# Side-chain edits in a minibinder against DOPA 4,5-dioxygenase

Target, DOPA 4,5-dioxygenase: MSVIQFPISYPALIEGTPYENAPPLPTTIRSDGKSLENPPSESISTTYNEFPDPLDKRPGKAAFDVHVYYHEPNKKQKEFARSLWERIRYEFPELRVYRFWERPIGPHLTAMFEVNLFTPAQFGAFIPWLMLHRGPLSVLVHPNTGHELHDHTVGAVWLGEKLPLDVSILVS

Starting binder: DDSDEDEPLLAEMEALVARYPRLSSAAFERFRAFVRAMRAGDEFGREAALWYFGYIQRRLSEADKRRFAELYRRLR

Backbone model:
């Protein structure tokens, strides 16, 4: 049985990038005695303004999905999760926020709600805010590259405890 | 009863989805189960069926999206 090849190459190397033939990186330690000087540059990273590839570019597709989980038989968790969901909608009215699910759906083995992120600015504002306000709730953050199994596993980040997912429905 | 009328529609939807080998058969199996729950009056079944409909729909060709949606409208 062959392993499904992921579409994302795994280039830890700078070969094949604009930097392949760049001057060697500086080895100079900054005045703090700890951090390194970086190469001089006339510009900052373009990824402040545009997420890097690969992403699913279909219209309306978010770059990242955020799932906030709660254990639905736990009344205190449910109350907290609902309050968080409401607060997100008040504080981030520009974000796409889906319904508050009260039972598991799709690959999610507990109840959850979903928030979509479309831009680096949304990601950069929302994720730290969520890290600080999620309380005890586990959070899955994953890209949408078109390879769902990879996106929910190898490509995913968890805030708090990692929860098991039912991956049987995910497109590999 | 209404379940007899539903099954030919579900079979056509399944055959359509089967042309997409990247879609897991589990997605349609769950869709079918929640459609049956919806048709039996289960409120969560209605909401879950819609979720699985959208999940499958987004992964179909434009022509198949239109047919899948038409068949779903007849089940709702």
């Amino acid at each position: 049985m062959s392993v499904i090849q992921f579409p994302i190459s795994y280039p830890a190397l700078i070969e094949g990038t604009p930097y392949e033939n760049a001057p060697p990186l500086p080895t100079t330690i900054r005045s703090d005695g700890k951090s390194l000087e970086n190469p001089p540059s006339e510009s900052i990273s373009t990824t402040y303004n545009e997420f890097p590839d690969p992403l699913d570019k279909r219209p309306g597709k978010a770059a990242f999905d955020v799932h906030v989980y709660y254990h639905e038989p736990n009344k205190k968790q449910k109350e907290f999760a609902r309050s968080l969901w409401e607060r997100i909608r008040y504080e981030f009215p520009e974000l796409r926020v889906y319904r508050f699910w009260e039972r598991p759906i799709g690959p999610h083995l507990t109840a959850m709600f979903e928030v979509n992120l479309f831009t680096p600015a949304q990601f950069g504002a929302f994720i730290p805010w969520l890290m600080l306000h999620r309380g005890p709730l586990s959070v899955l953050v994953h890209p949408n590259t078109g390879h769902e199994l990879h996106d929910h596993t190898v490509g995913a980040v968890w805030l708090g405890e990692k929860l098991p997912l039912d991956v049987s429905i995910l497109v590999s | 009863d209404d379940s007899d009328e539903d099954e030919p529609l579900l079979a056509e939807m399944e055959a359509l989805v089967a042309r997409y080998p990247r879609l897991s058969s589990a997605a349609f199996e769950r869709f079918r189960a929640f459609v049956r729950a919806m048709r039996a009056g289960d409120e969560f079944g209605r909401e879950a069926a819609l979720w699985y409909f959208g999940y499958i729909q987004r992964r179909l060709s434009e022509a198949d999206k239109r047919r899948f949606a038409e068949l779903y409208r007849r089940l709702r």

All structures and binding changes reported here were computed, not measured.

## 1. F44L/W51Y

The F44L/W51Y mutation severely compromised predicted affinity. In the starting design, which was the first reference, both residues lay in helix 3. F44 rested against target W101 and R103, and W51 spanned target W101, I105, G106, P107 and I169. The mutant could not be reliably placed on the target. Shrinking both aromatic side chains probably removed too much nonpolar contact, although their separate effects were unresolved.

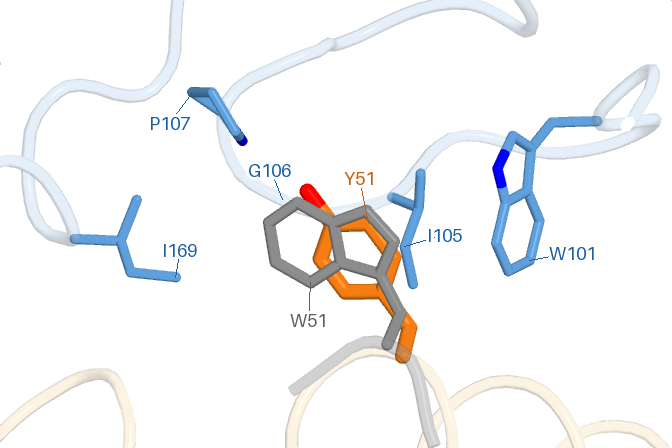
W51Y with target W101, I105, G106, P107 and I169, showing the old side chain in gray, the new one in orange and target residues in blue. Each close-up shows one of several predicted models, with close polar atoms joined by dashes; a bond that most other predictions lack is treated as absent in the text.

## 2. A26T

Predicted binding was essentially unchanged by A26T, and the reference stood. A26, in helix 2, grazed target S168 and I169, while threonine grazed only S168. This peripheral position apparently had room for a small branched side chain.

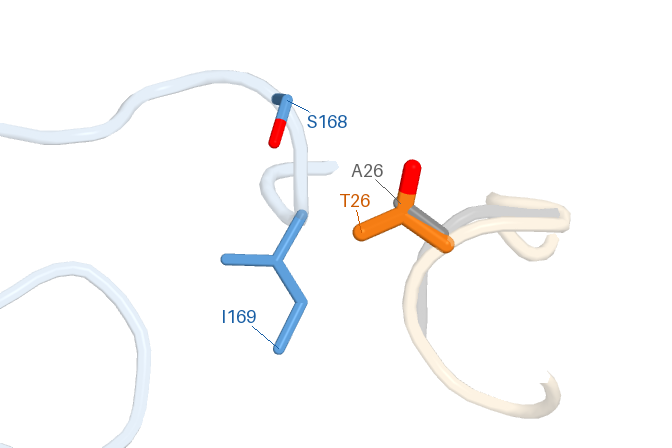
A26T with target S168 and I169.

## 3. R30Y

Applied to the reference, R30Y yielded a binder predicted to be looser. R30, in helix 2, formed a salt bridge with target D166, hydrogen-bonded to S168 and the G106 backbone, and lay against I169. Tyrosine kept the I169 contact and hydrogen-bonded to D166, but lost the other bonds. Its rigid ring may have suited this partly polar site less well than a flexible, positive side chain.

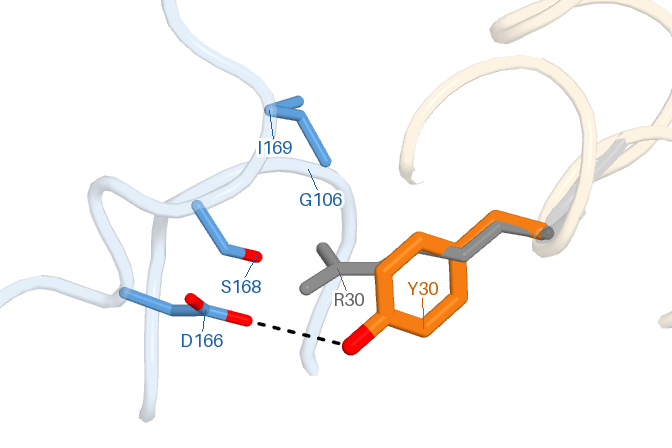
R30Y with target G106, D166, S168 and I169.

## 4. E47D/R58D

E47D/R58D was favorable for predicted binding and became the reference. Both edits lay in helix 3. Like glutamate, D47 contacted target R99 and W101 and formed a salt bridge with R99. Binder R58 had placed a positive charge near target K61. D58 instead formed salt bridges with target K61 and R58, while keeping a backbone hydrogen bond to the latter. Turning repulsion into attraction was a plausible source of the gain, but neither edit was tested alone.

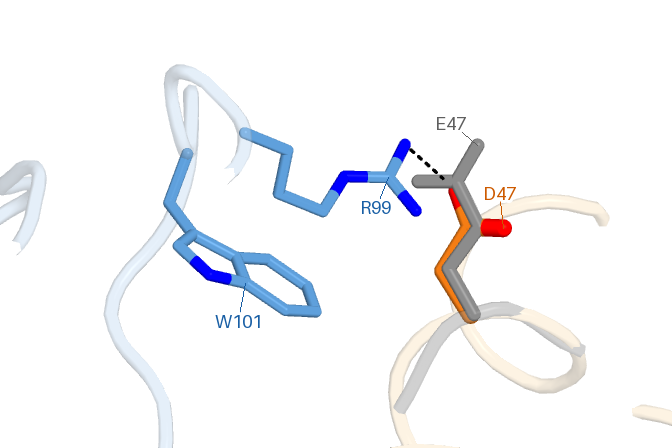
E47D with target R99 and W101.

## 5. M13A/A26T

The M13A/A26T mutation sharply reduced predicted affinity, leaving no dependable model of the complex. M13, in helix 1, had made no persistent target contact, and A26 had only skimmed target S168 and I169. Since A26T had been tolerated in the starting design, the loss of methionine may have disturbed the binder's own core. M13A was not isolated, however, so this remained an inference.

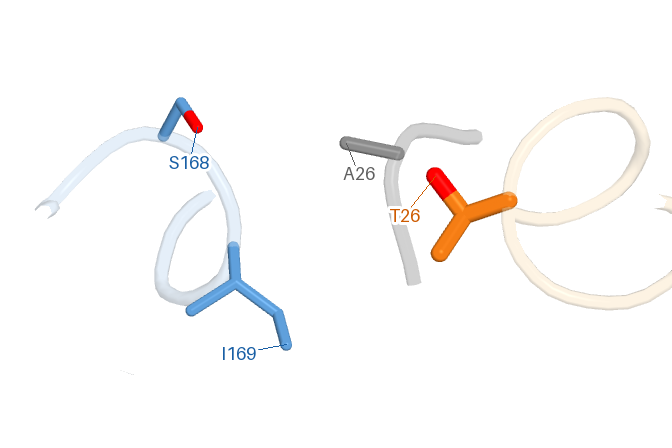
A26T with target S168 and I169.

## 6. R30K

No appreciable change in binding was predicted for R30K, which was not adopted. Lysine gave up arginine's bonds to target G106, D166 and S168 and only brushed I169. Binder D58 also lost its salt bridge to target K61. Arginine's individual bonds therefore seemed dispensable, and their loss alone could not explain the R30Y result. Retaining positive charge near target D166 may have sufficed.

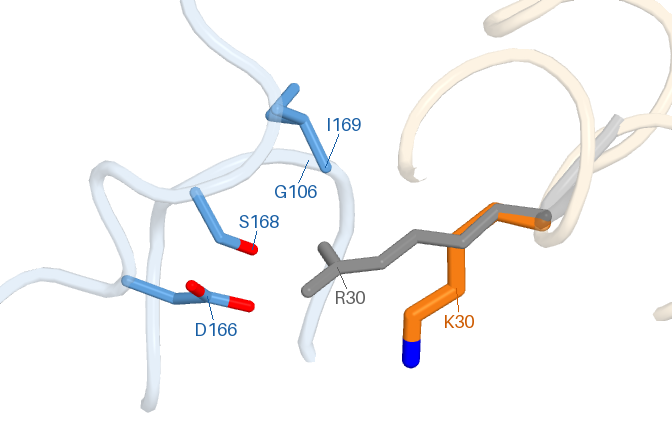
R30K with target G106, D166, S168 and I169.

## 7. S24T

S24T gave a binder predicted to match the reference, which was retained. S24, in the loop before helix 2, lay against target I169 and hydrogen-bonded to the S168 backbone. Threonine kept the I169 contact and bonded to the I169 backbone instead, apparently an even exchange between two small hydroxyl side chains.

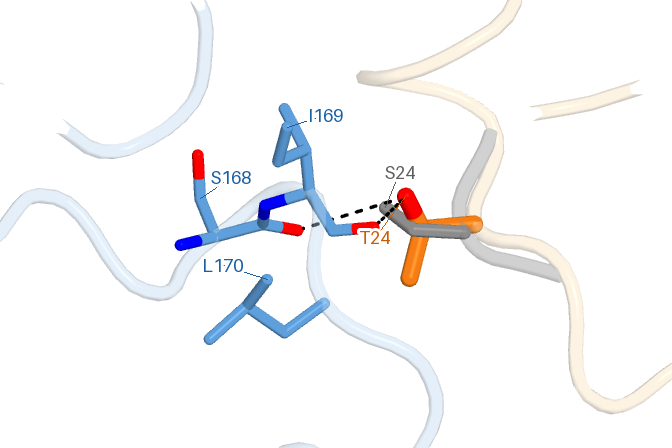
S24T with target S168, I169 and L170.

## 8. Y52I

Y52I was strongly unfavorable for predicted binding. Y52, in helix 3, contacted target I105 and G106 and hydrogen-bonded to the G106 backbone. Isoleucine, shorter and without a hydroxyl, made no lasting target contact. Binder R30 and Y55 also lost hydrogen bonds, to target S168 and V171 respectively. Reaching this loop seemed to require more than hydrophobicity.

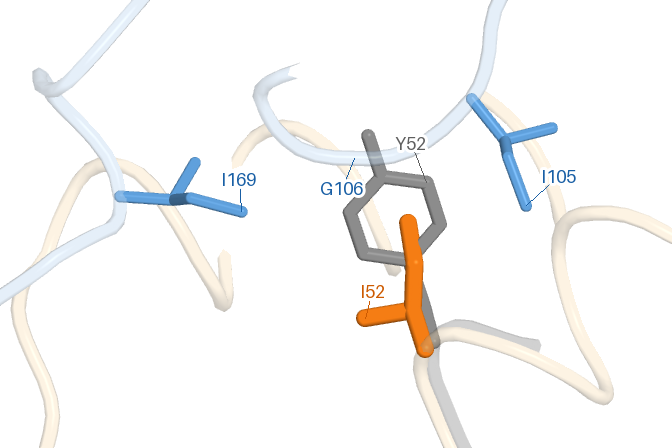
Y52I with target I105, G106 and I169.

## 9. A27D

The A27D mutation greatly weakened predicted affinity. A27, in helix 2, sat at the edge of target I169. Aspartate gained a hydrogen bond to target S172, but binder R22 lost contact with target V171, and binder S24 lost its hold on target S168 and I169. A carboxylate beside this nonpolar surface probably unsettled the neighboring binder loop.

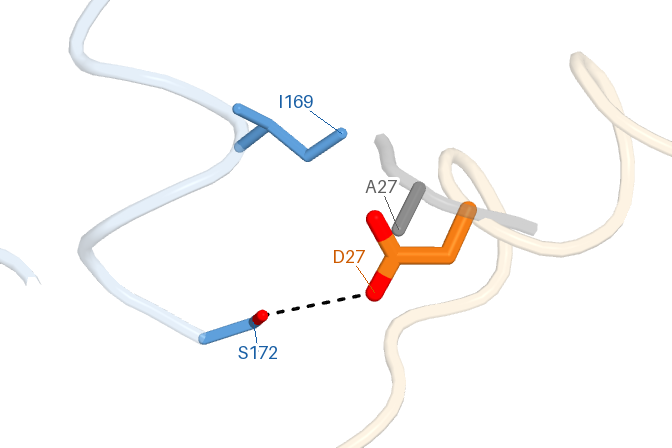
A27D with target I169 and S172.

## 10. W51L

The computed change in binding for W51L was a large decrease. Leucine still reached target W101 and I105, but not G106, P107 or I169. The broad tryptophan ring evidently bridged two target segments that a smaller side chain could not span, consistent with the outcome of F44L/W51Y.

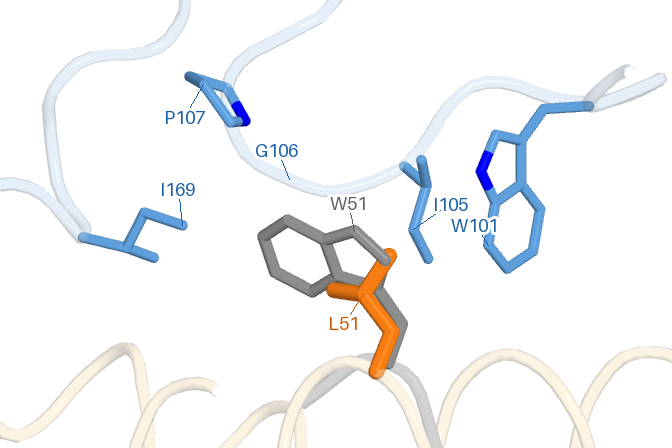
W51L with target W101, I105, G106, P107 and I169.

## 11. F44R

Introducing F44R produced a binder with a looser predicted hold on the target. Arginine stayed against target R103 but brought a like charge close to it and lost phenylalanine's contact with target W101. Binder D47 gained a salt bridge to R103, while binder R22, S24 and R30 lost interactions. Repulsion and reduced aromatic packing probably outweighed the new ion pair.

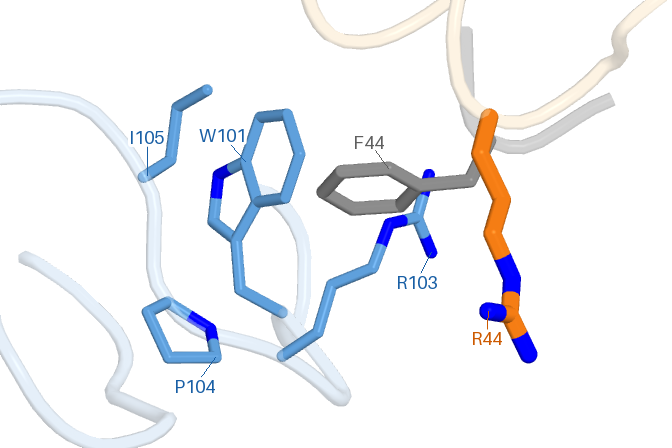
F44R with target W101, R103, P104 and I105.

## 12. R30Y

R30Y, now in the E47D/R58D background, was again unfavorable for predicted binding. Tyrosine kept only the contact with target I169, with no bond to D166, S168 or G106. The contrast with the tolerated lysine suggested that charge or flexibility mattered here.

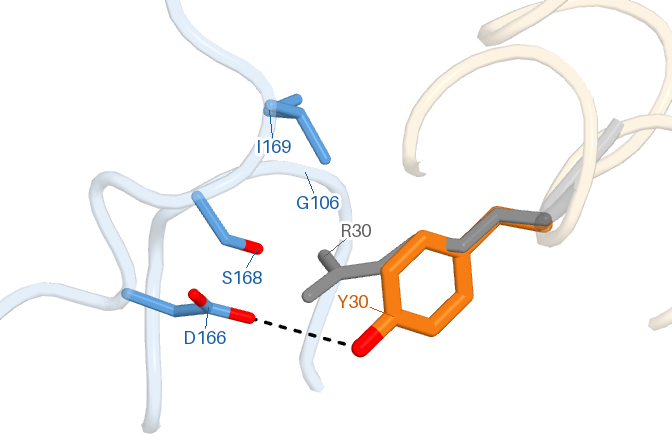
R30Y with target G106, D166, S168 and I169.

## 13. R22I/R30Q

The R22I/R30Q mutation lowered predicted affinity. Loop residue R22 had hydrogen-bonded to the backbones of target G146 and S172 and rested on V171, which isoleucine merely grazed. Q30 lost arginine's polar bonds and made only marginal contact with target I169. Both edits removed a positive charge along with hydrogen bonds, and the loss could not be assigned to either alone.

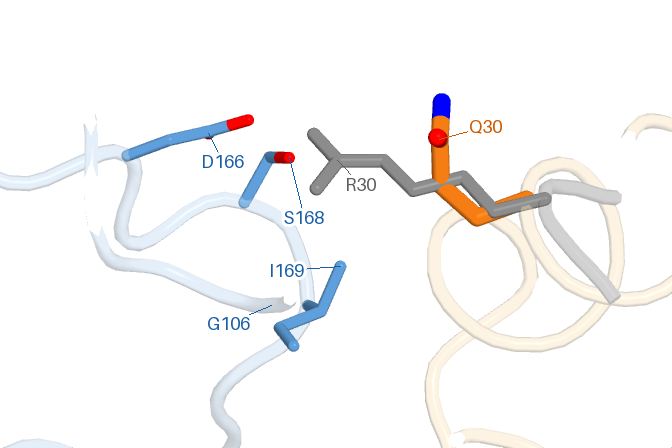
R30Q with target G106, D166, S168 and I169.

## 14. R59K

Computed binding increased with R59K, and this mutant became the reference. R59, in helix 3, had formed a salt bridge with target E148 but lay near the like charge of target K61. Lysine preserved the salt bridge, no longer approached K61 and gained contact with target V171. Reduced repulsion and added packing plausibly accounted for the improvement.

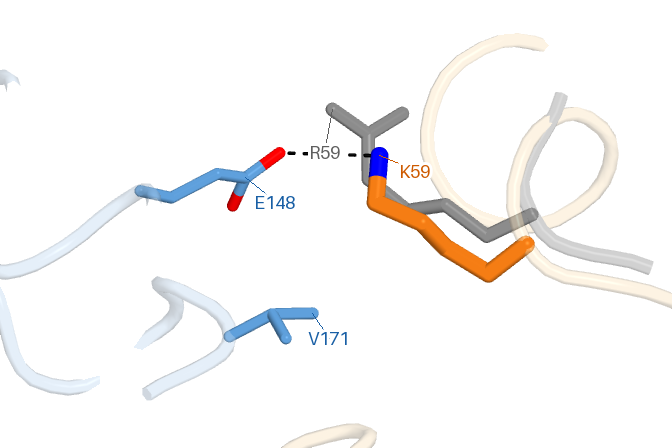
R59K with target E148 and V171.

## 15. Y55I

In the new reference, Y55I yielded a binder predicted to be weaker. Y55, in helix 3, lay against target E148 and hydrogen-bonded to it and to the backbones of I169 and V171. Isoleucine made only slight contact with I169, and binder K59 lost its contact with target V171. The site appeared to favor tyrosine's reach and hydroxyl group.

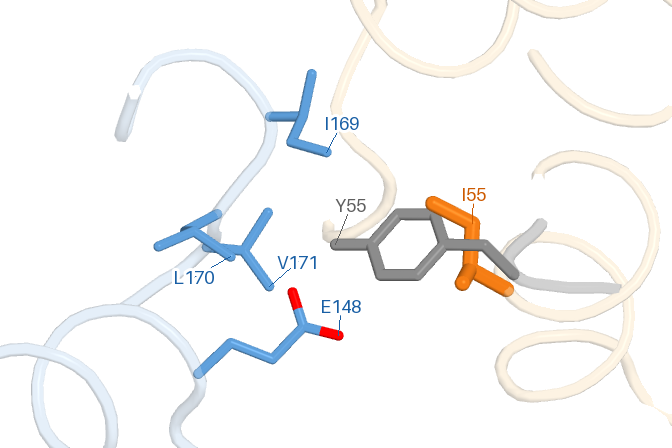
Y55I with target E148, I169, L170 and V171.

## 16. S24R

S24R was predicted to favor binding and was carried into the reference. Arginine kept the contact with target I169 but lost serine's hydrogen bond to the S168 backbone. Binder Y55 also lost its bond to the target V171 backbone. With no new interaction evident, the contacts did not explain the gain.

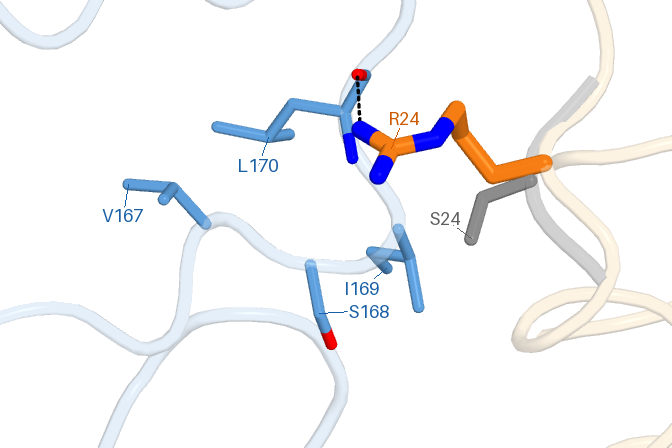
S24R with target V167, S168, I169 and L170.

## 17. R30K

The R30K mutation again spared predicted affinity, and the reference was kept. Arginine had engaged target D166, S168 and I169, whereas lysine made no sustained target contact. New packing by binder A26 against target S168, and by binder A27 and Y55 against target I169, may have compensated.

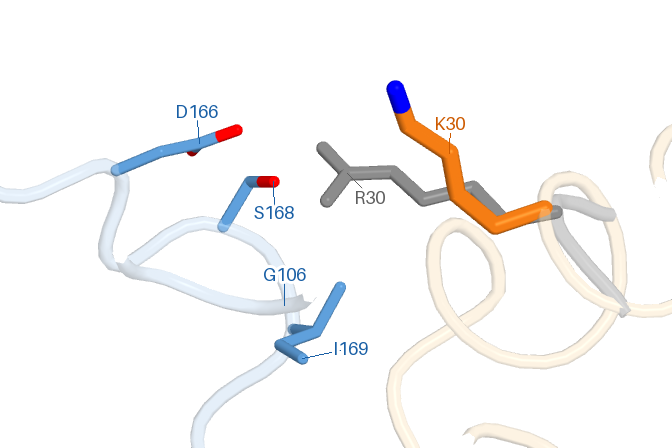
R30K with target G106, D166, S168 and I169.

## Final design and interface preferences

The best design carried S24R/E47D/R58D/R59K. It was predicted to bind far better than the starting design, and its interface was modelled with confidence.

Final binder: DDSDEDEPLLAEMEALVARYPRLRSAAFERFRAFVRAMRAGDEFGRDAALWYFGYIQDKLSEADKRRFAELYRRLR

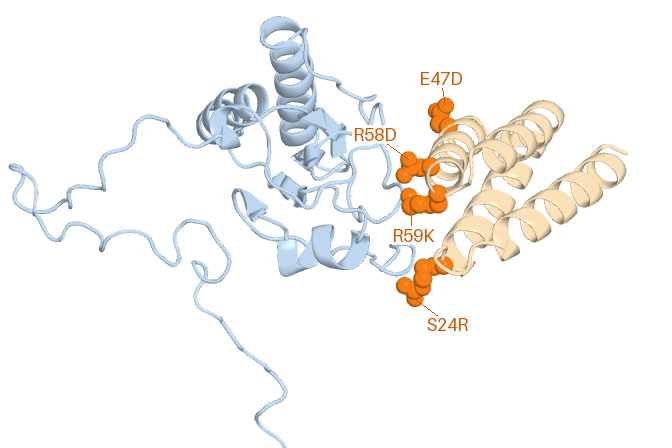
The whole final complex, with the target in pale blue, the binder in pale orange and side chains that differ from the start as orange spheres.

The predictions favored an aromatic face on helix 3. Binder F44 covered target W101 and R103, W51 bridged the target's W101–P107 segment and I169, and Y52 and Y55 combined packing with hydrogen bonds near target G106 and E148, respectively.

Around this face, they favored complementary charges: an acid at binder position 47 for target R99, aspartate at 58 for target R58 and K61, and lysine at 59 for target E148. Position 30, near target D166, accepted arginine or lysine. Arginine was preferred at 24 for unclear reasons, and binder R22 was retained beside target G146 and V171.

The predictions disfavored smaller aliphatic side chains at binder positions 51, 52 and 55, arginine at 44, tyrosine at 30 and aspartate at 27. They also suggested caution in trimming residues such as binder M13, which may support the fold without contacting the target.